The site on this target, an immunity protein 35 domain-containing protein from Pseudomonadota, posed an awkward chemical problem. Much of it was loop, rich in glycine, alanine and serine, with larger hydrophobic and acidic side chains nearby. A binder had to cover the greasy surface without stranding the polar groups beside it.

The target sequence was: MPAITAADAFSLAQERLTQLARSANEQFEFLVDETREVEQGWVFFFNSVDFVRTRNPLYALAGNGPIFVSLEGKILSLPSTIPWEDSLRQYLLRRG

The starting design, a 64-residue minibinder, was: SNYIKLKSAYELYQILKELGTMFAIRIDEDGNIKAKDLDSGQHYIAEGATQEEKDFFFKHLSIV

Every effect described here rests on a computed assessment of a predicted structure, and neither was measured. Each trial was made on the best design so far, the baseline, and compared with it.

In the first trial, with Arg26 to Tyr introduced, the binder's predicted affinity fell. On the binder's first strand, the arginine had formed a salt bridge with target Glu26, hydrogen bonded to the backbone of target Tyr59 and lain against target Leu61. The variant could not be placed reliably, perhaps because a neutral ring cannot replace that charge and reach.

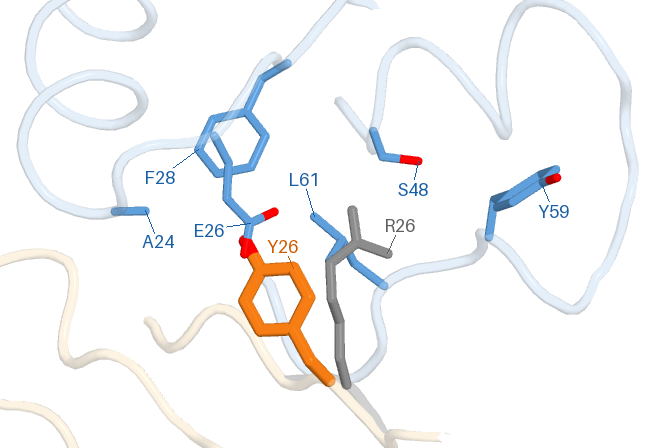
Arg26 to Tyr, overlaid on the earlier pose, with the old side chain gray, the new one orange and target residues, including Glu26, Tyr59 and Leu61, blue. Here and below, any dashes link polar atoms that lie close in one sampled model; the text counts only contacts that most of the models share.

When introduced into the same strand, Ala24 to Ile had no clear effect on predicted binding. The alanine had only grazed the target, whereas isoleucine reached the target's Ala24, Phe28, Leu61 and Asn64. The extra contact brought no evident benefit, and the alanine stayed.

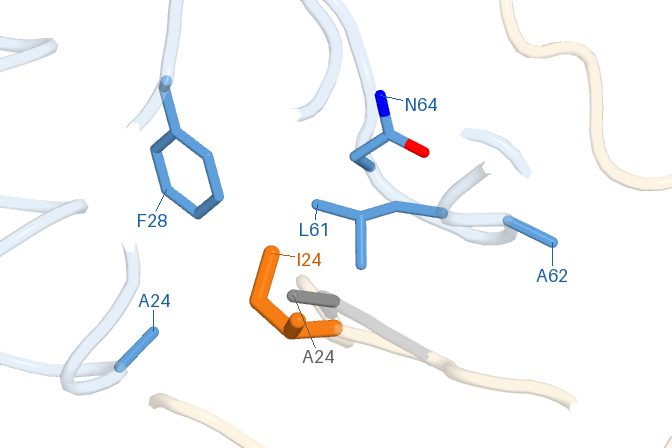
Binder Ala24 to Ile, with target Ala24, Phe28, Leu61 and Asn64.

After Phe23 to Asp, modelled binding deteriorated. This first-strand residue had hydrogen bonded through its backbone to target Asn64 and Ser80, and had rested against the serine. No dependable pose emerged with aspartate, which suggested that a small charged group was a poor substitute for the ring where the two backbones met.

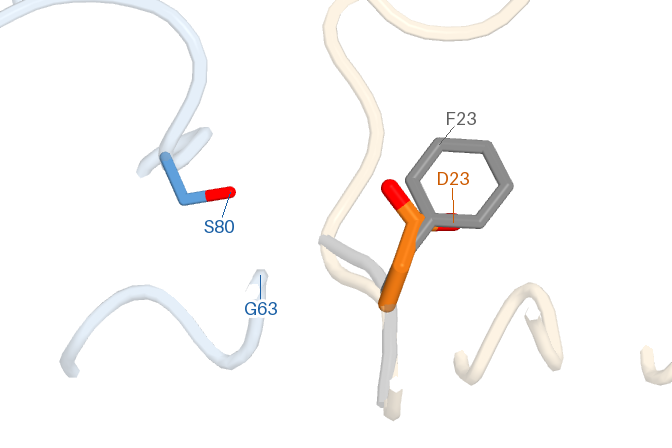
Phe23 to Asp, with target Gly63 and Ser80.

In the presence of Met22 to Lys, predicted binding appeared diminished. From a binder loop, the methionine had nestled among target Phe46, Gly65, Pro66, Ser77 and Leu78. The lysine variant's position was uncertain, but a positive charge may have been unwelcome in that patch.

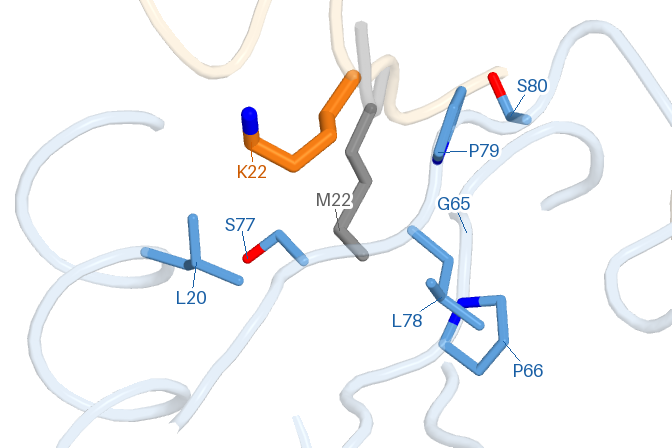
Met22 to Lys, with target Gly65, Pro66, Ser77 and Leu78.

The Val64 to Trp variant kept roughly the predicted binding strength of the baseline. At the binder's C terminus, valine had touched target Phe45, and tryptophan extended this to target Phe46 and the loop from Gly63 to Pro66. Binder Arg26 lost its hydrogen bond and binder Ile63 its packing, possibly offsetting the gain. The mutation was not retained.

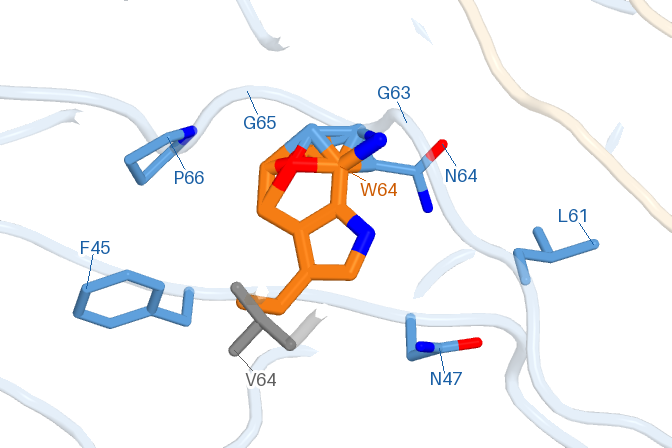
Val64 to Trp, with target Phe45 and Gly63 through Pro66.

With Thr21 to Tyr and Ile25 to Val introduced together, predicted affinity fell. Binder Thr21, in a loop, had made a main-chain hydrogen bond with target Ser80, while Ile25, in the first strand, had paired with and leaned on target Ala62. The variant gave no trustworthy pose, and the loss could not be assigned to either mutation.

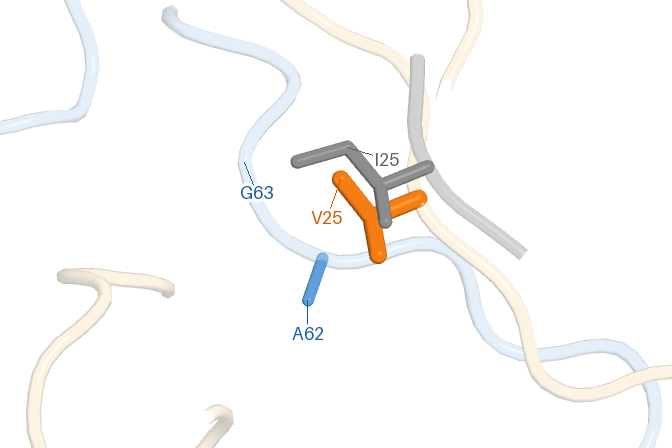
Ile25 to Val, with target Ala62 and Gly63.

Placed in the binder's C-terminal loop, Ile63 to Gln improved predicted binding and gave a new baseline. Isoleucine had sat against target Ala62, whereas glutamine merely brushed target Trp84. Binder Leu38 traded target Ala24 for Phe28, and binder Arg26 lost its hydrogen bond to target Tyr59. A polar side chain may have suited this position better, but the contacts did not explain the gain.

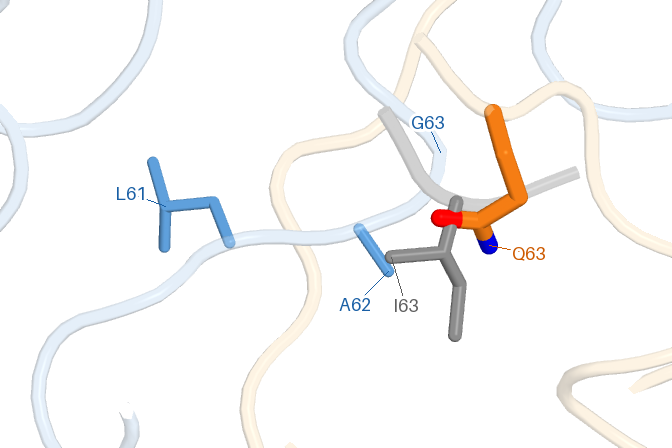
Ile63 to Gln, with target Leu61, Ala62 and Gly63.

Computed binding after Leu38 to Trp deteriorated sharply. This loop leucine had packed against target Phe28, with its backbone hydrogen bonded to target Ser23. The variant had no well-defined placement, and the simplest inference was that an indole was too large for the space.

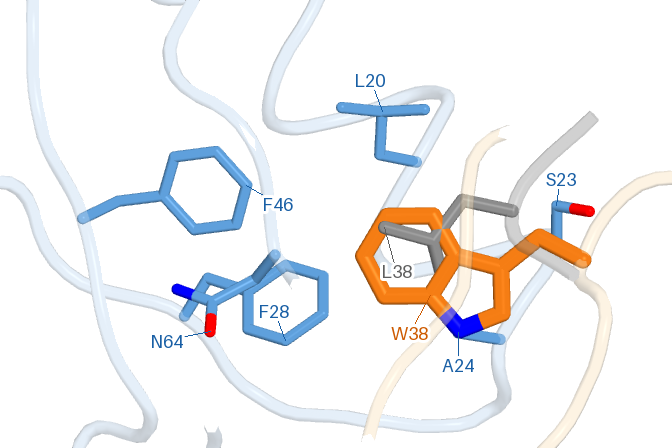
Leu38 to Trp, with target Leu20, Ser23, Ala24 and Phe28.

In the presence of Phe57 to Ile, predicted binding appeared greatly enhanced, and the mutation was carried forward. In the binder's second helix, phenylalanine had made no consistent target contact, and isoleucine scarcely reached target Ala62. The pose, however, shifted. Binder Leu16 and Lys17 came onto target Thr81, and binder Phe23 gained a main-chain hydrogen bond with target Gly63. In exchange, binder Thr21 and Phe23 gave up their bonds to target Ser80, and binder Met22 left target Leu78. The smaller side chain probably acted indirectly, letting the binder settle differently.

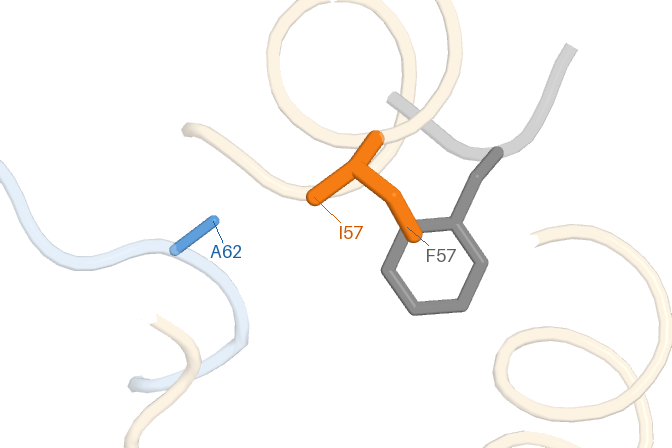
Phe57 to Ile, with target Ala62.

The modelled interaction made by the Lys36 to Arg variant lost strength against the baseline. From the binder's second strand, lysine had formed a salt bridge with target Glu26 and a hydrogen bond to the backbone of target Ala24. Arginine bonded to the backbones of target Ser23 and Ala24 and lay against the latter, but made no salt bridge. Keeping the charge had not kept the geometry, although that alone did not establish the cause.

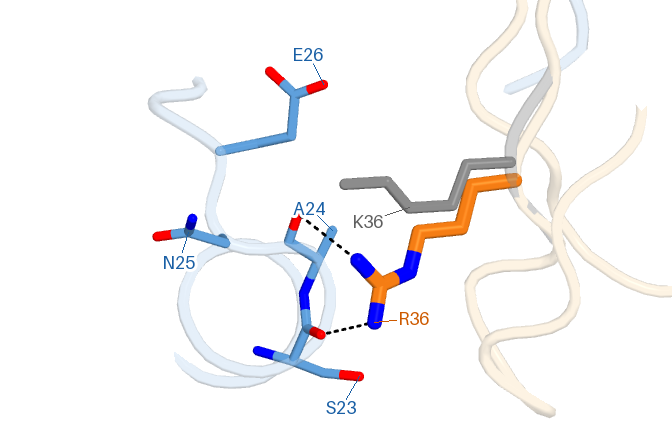
Lys36 to Arg, with target Ser23, Ala24 and Glu26.

With Ile25 to Leu introduced, predicted affinity fell steeply. Both isomers made the same backbone pairing and packing with target Ala62. The losses lay elsewhere, as binder Leu16, Leu38 and Leu61 parted from target Thr81, Ala24 and Ser80, respectively. Isoleucine's particular shape, with the beta branch that suits strands, may have supported the seating of the whole binder.

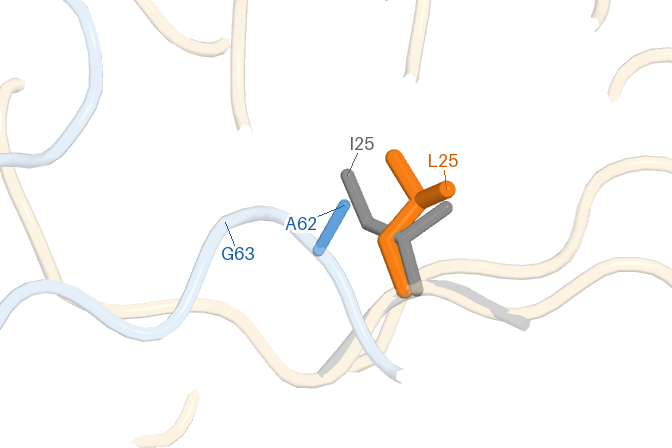
Ile25 to Leu, with target Ala62 and Gly63.

When introduced into the binder's first helix, Leu16 to Phe impaired predicted binding. Leucine had touched target Thr81, and the ring added target Gly63 and Ser80. Binder Leu61 lost its own contact with that serine, so the phenylalanine may have crowded out a neighbour.

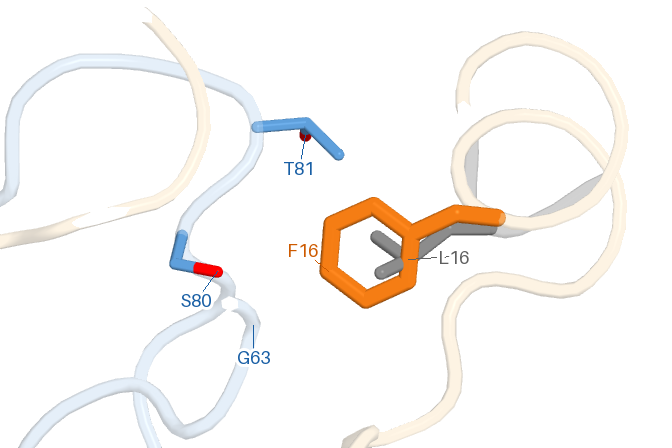
Leu16 to Phe, with target Gly63, Ser80 and Thr81.

Modelled binding after Phe23 to Tyr deteriorated. Tyrosine preserved the main-chain bonds with target Gly63 and Asn64 and the packing against the glycine, but binder Leu16 and Leu38 slipped off target Thr81 and Ala24. The hydroxyl found no partner on the target and may have disturbed the fit.

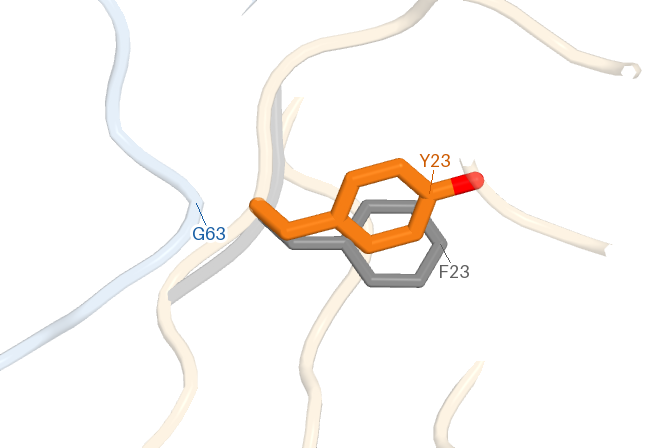
Phe23 to Tyr, with target Gly63.

In the presence of both Leu16 to Val and Met22 to Glu, predicted binding appeared enhanced, and the pair entered the baseline. Valine kept the contact with target Thr81. Methionine had been lying against target Phe46, Asn64 and Gly65; glutamate lay along target Leu20, Gly65 and Ser77, hydrogen bonding to the serine and to the glycine's backbone. Binder Tyr13, Ile25 and Lys36 gained packing, while binder Leu38 left target Leu20. A carboxylate can accept hydrogen bonds where the earlier lysine could not, a plausible advantage, but this trial did not separate the two mutations.

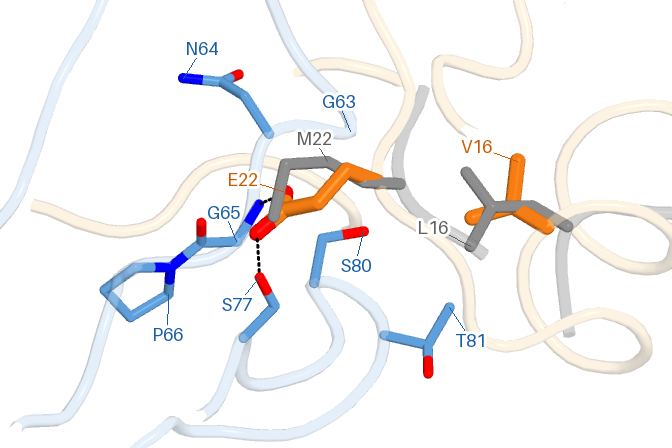
Met22 to Glu and Leu16 to Val, with target Gly65, Ser77 and Thr81.

The interaction made by the Lys36 to Gln variant kept about the computed strength of the baseline, and lysine was retained. Glutamine exchanged the salt bridge to target Glu26 and the contacts with target Ala24 for a hydrogen bond to the backbone of target Ser23. New contacts from binder Glu22 and Leu38 may have compensated. The salt bridge thus seemed dispensable here, making its loss an incomplete explanation for the arginine result.

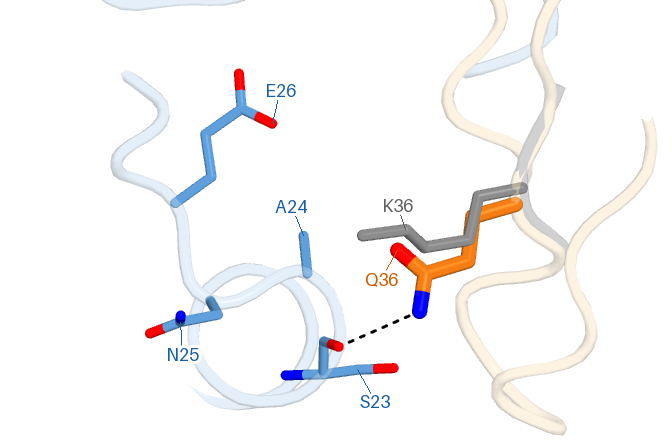
Lys36 to Gln, with target Ser23, Ala24 and Glu26.

With Phe58 to Leu and Val64 to Tyr introduced, predicted affinity dropped. From the second helix, binder Phe58 had covered target Ala60, Leu61 and Ala62, whereas leucine made no lasting contact. Tyrosine kept valine's packing against target Glu34, hydrogen bonded to it and reached target Leu31. Losing the phenylalanine seemed the likelier cause, though neither mutation was tested alone.

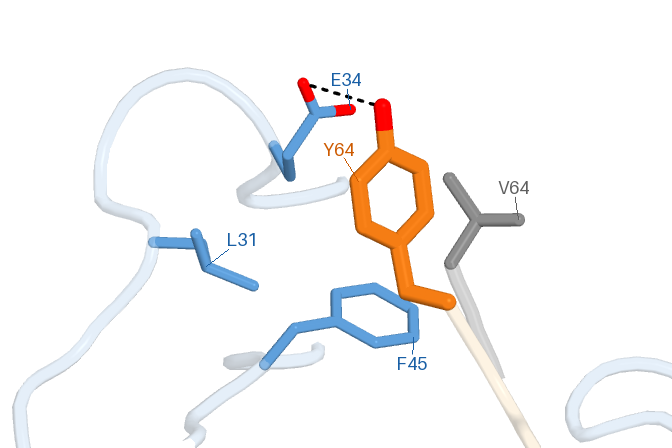
Val64 to Tyr, with target Leu31, Glu34 and Phe45.

Introduced into the first helix, Lys17 to Gln had no appreciable effect on predicted binding and was not kept. Either side chain rested on target Thr81, suggesting that this contact did not need a charge.

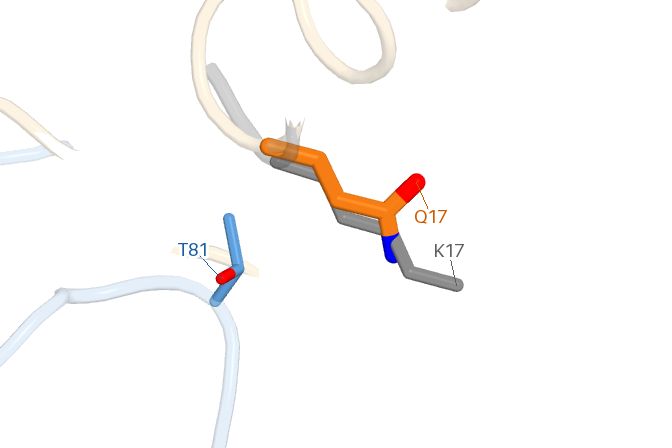
Lys17 to Gln, with target Thr81.

After Val16 to Tyr, modelled binding deteriorated severely. Valine had touched only target Thr81, while tyrosine also packed against and hydrogen bonded to target Gly63 and Ser80. Yet binder Tyr13 lost target Thr81, and binder Glu22 lost both its packing against target Leu20 and its bond to target Ser77. As with phenylalanine, a ring here seemed to make its contacts at the expense of others.

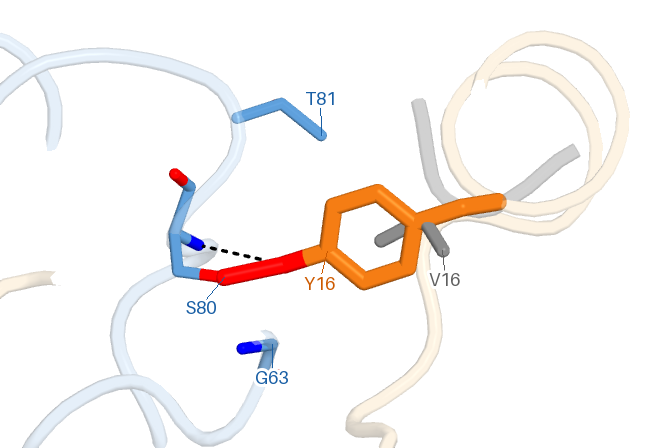
Val16 to Tyr, with target Gly63, Ser80 and Thr81.

The best design overall carried Leu16 to Val, Met22 to Glu, Phe57 to Ile and Ile63 to Gln. It was predicted to bind far better than the start, with a confidently modelled interface.

Its sequence was: SNYIKLKSAYELYQIVKELGTEFAIRIDEDGNIKAKDLDSGQHYIAEGATQEEKDFIFKHLSQV

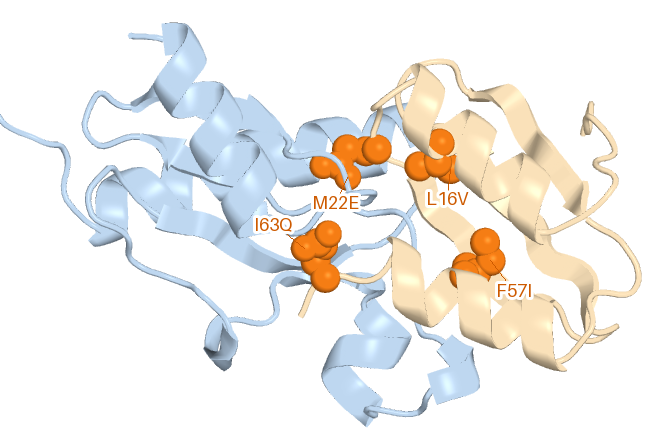
The final complex, with the target pale blue, the binder pale orange and the side chains that differ from the start as orange spheres.

Taken together, the predictions favored a binder whose first strand paired, backbone to backbone, with target Ala62 through Asn64, using Phe23 and Ile25. Even close relatives did worse at those positions. Around that strand, binder Arg26 met target Glu26, binder Leu38 fitted against target Ala24 and Phe28, and binder Phe58 covered target Ala60 through Ala62. Glutamate at binder position 22, bonded to target Gly65 and Ser77, was favored together with a compact valine at 16 beside target Thr81. Isoleucine was preferred to phenylalanine at 57, apparently for the pose it allowed. Glutamine was preferred at 63, and in the final complex it bonded to the backbones of target Ser80, Ile82 and Trp84, while nearby binder Leu61 paired with target Gly63.

Binder positions 17, 24, 36 and 64 each tolerated a substitution without benefit. The predictions argued against aromatic rings at 16, 26 and 38, lysine at 22, added polarity at 23 and arginine at 36. In general, they favored side chains that preserved the fit of the whole interface over larger ones that added contacts only locally.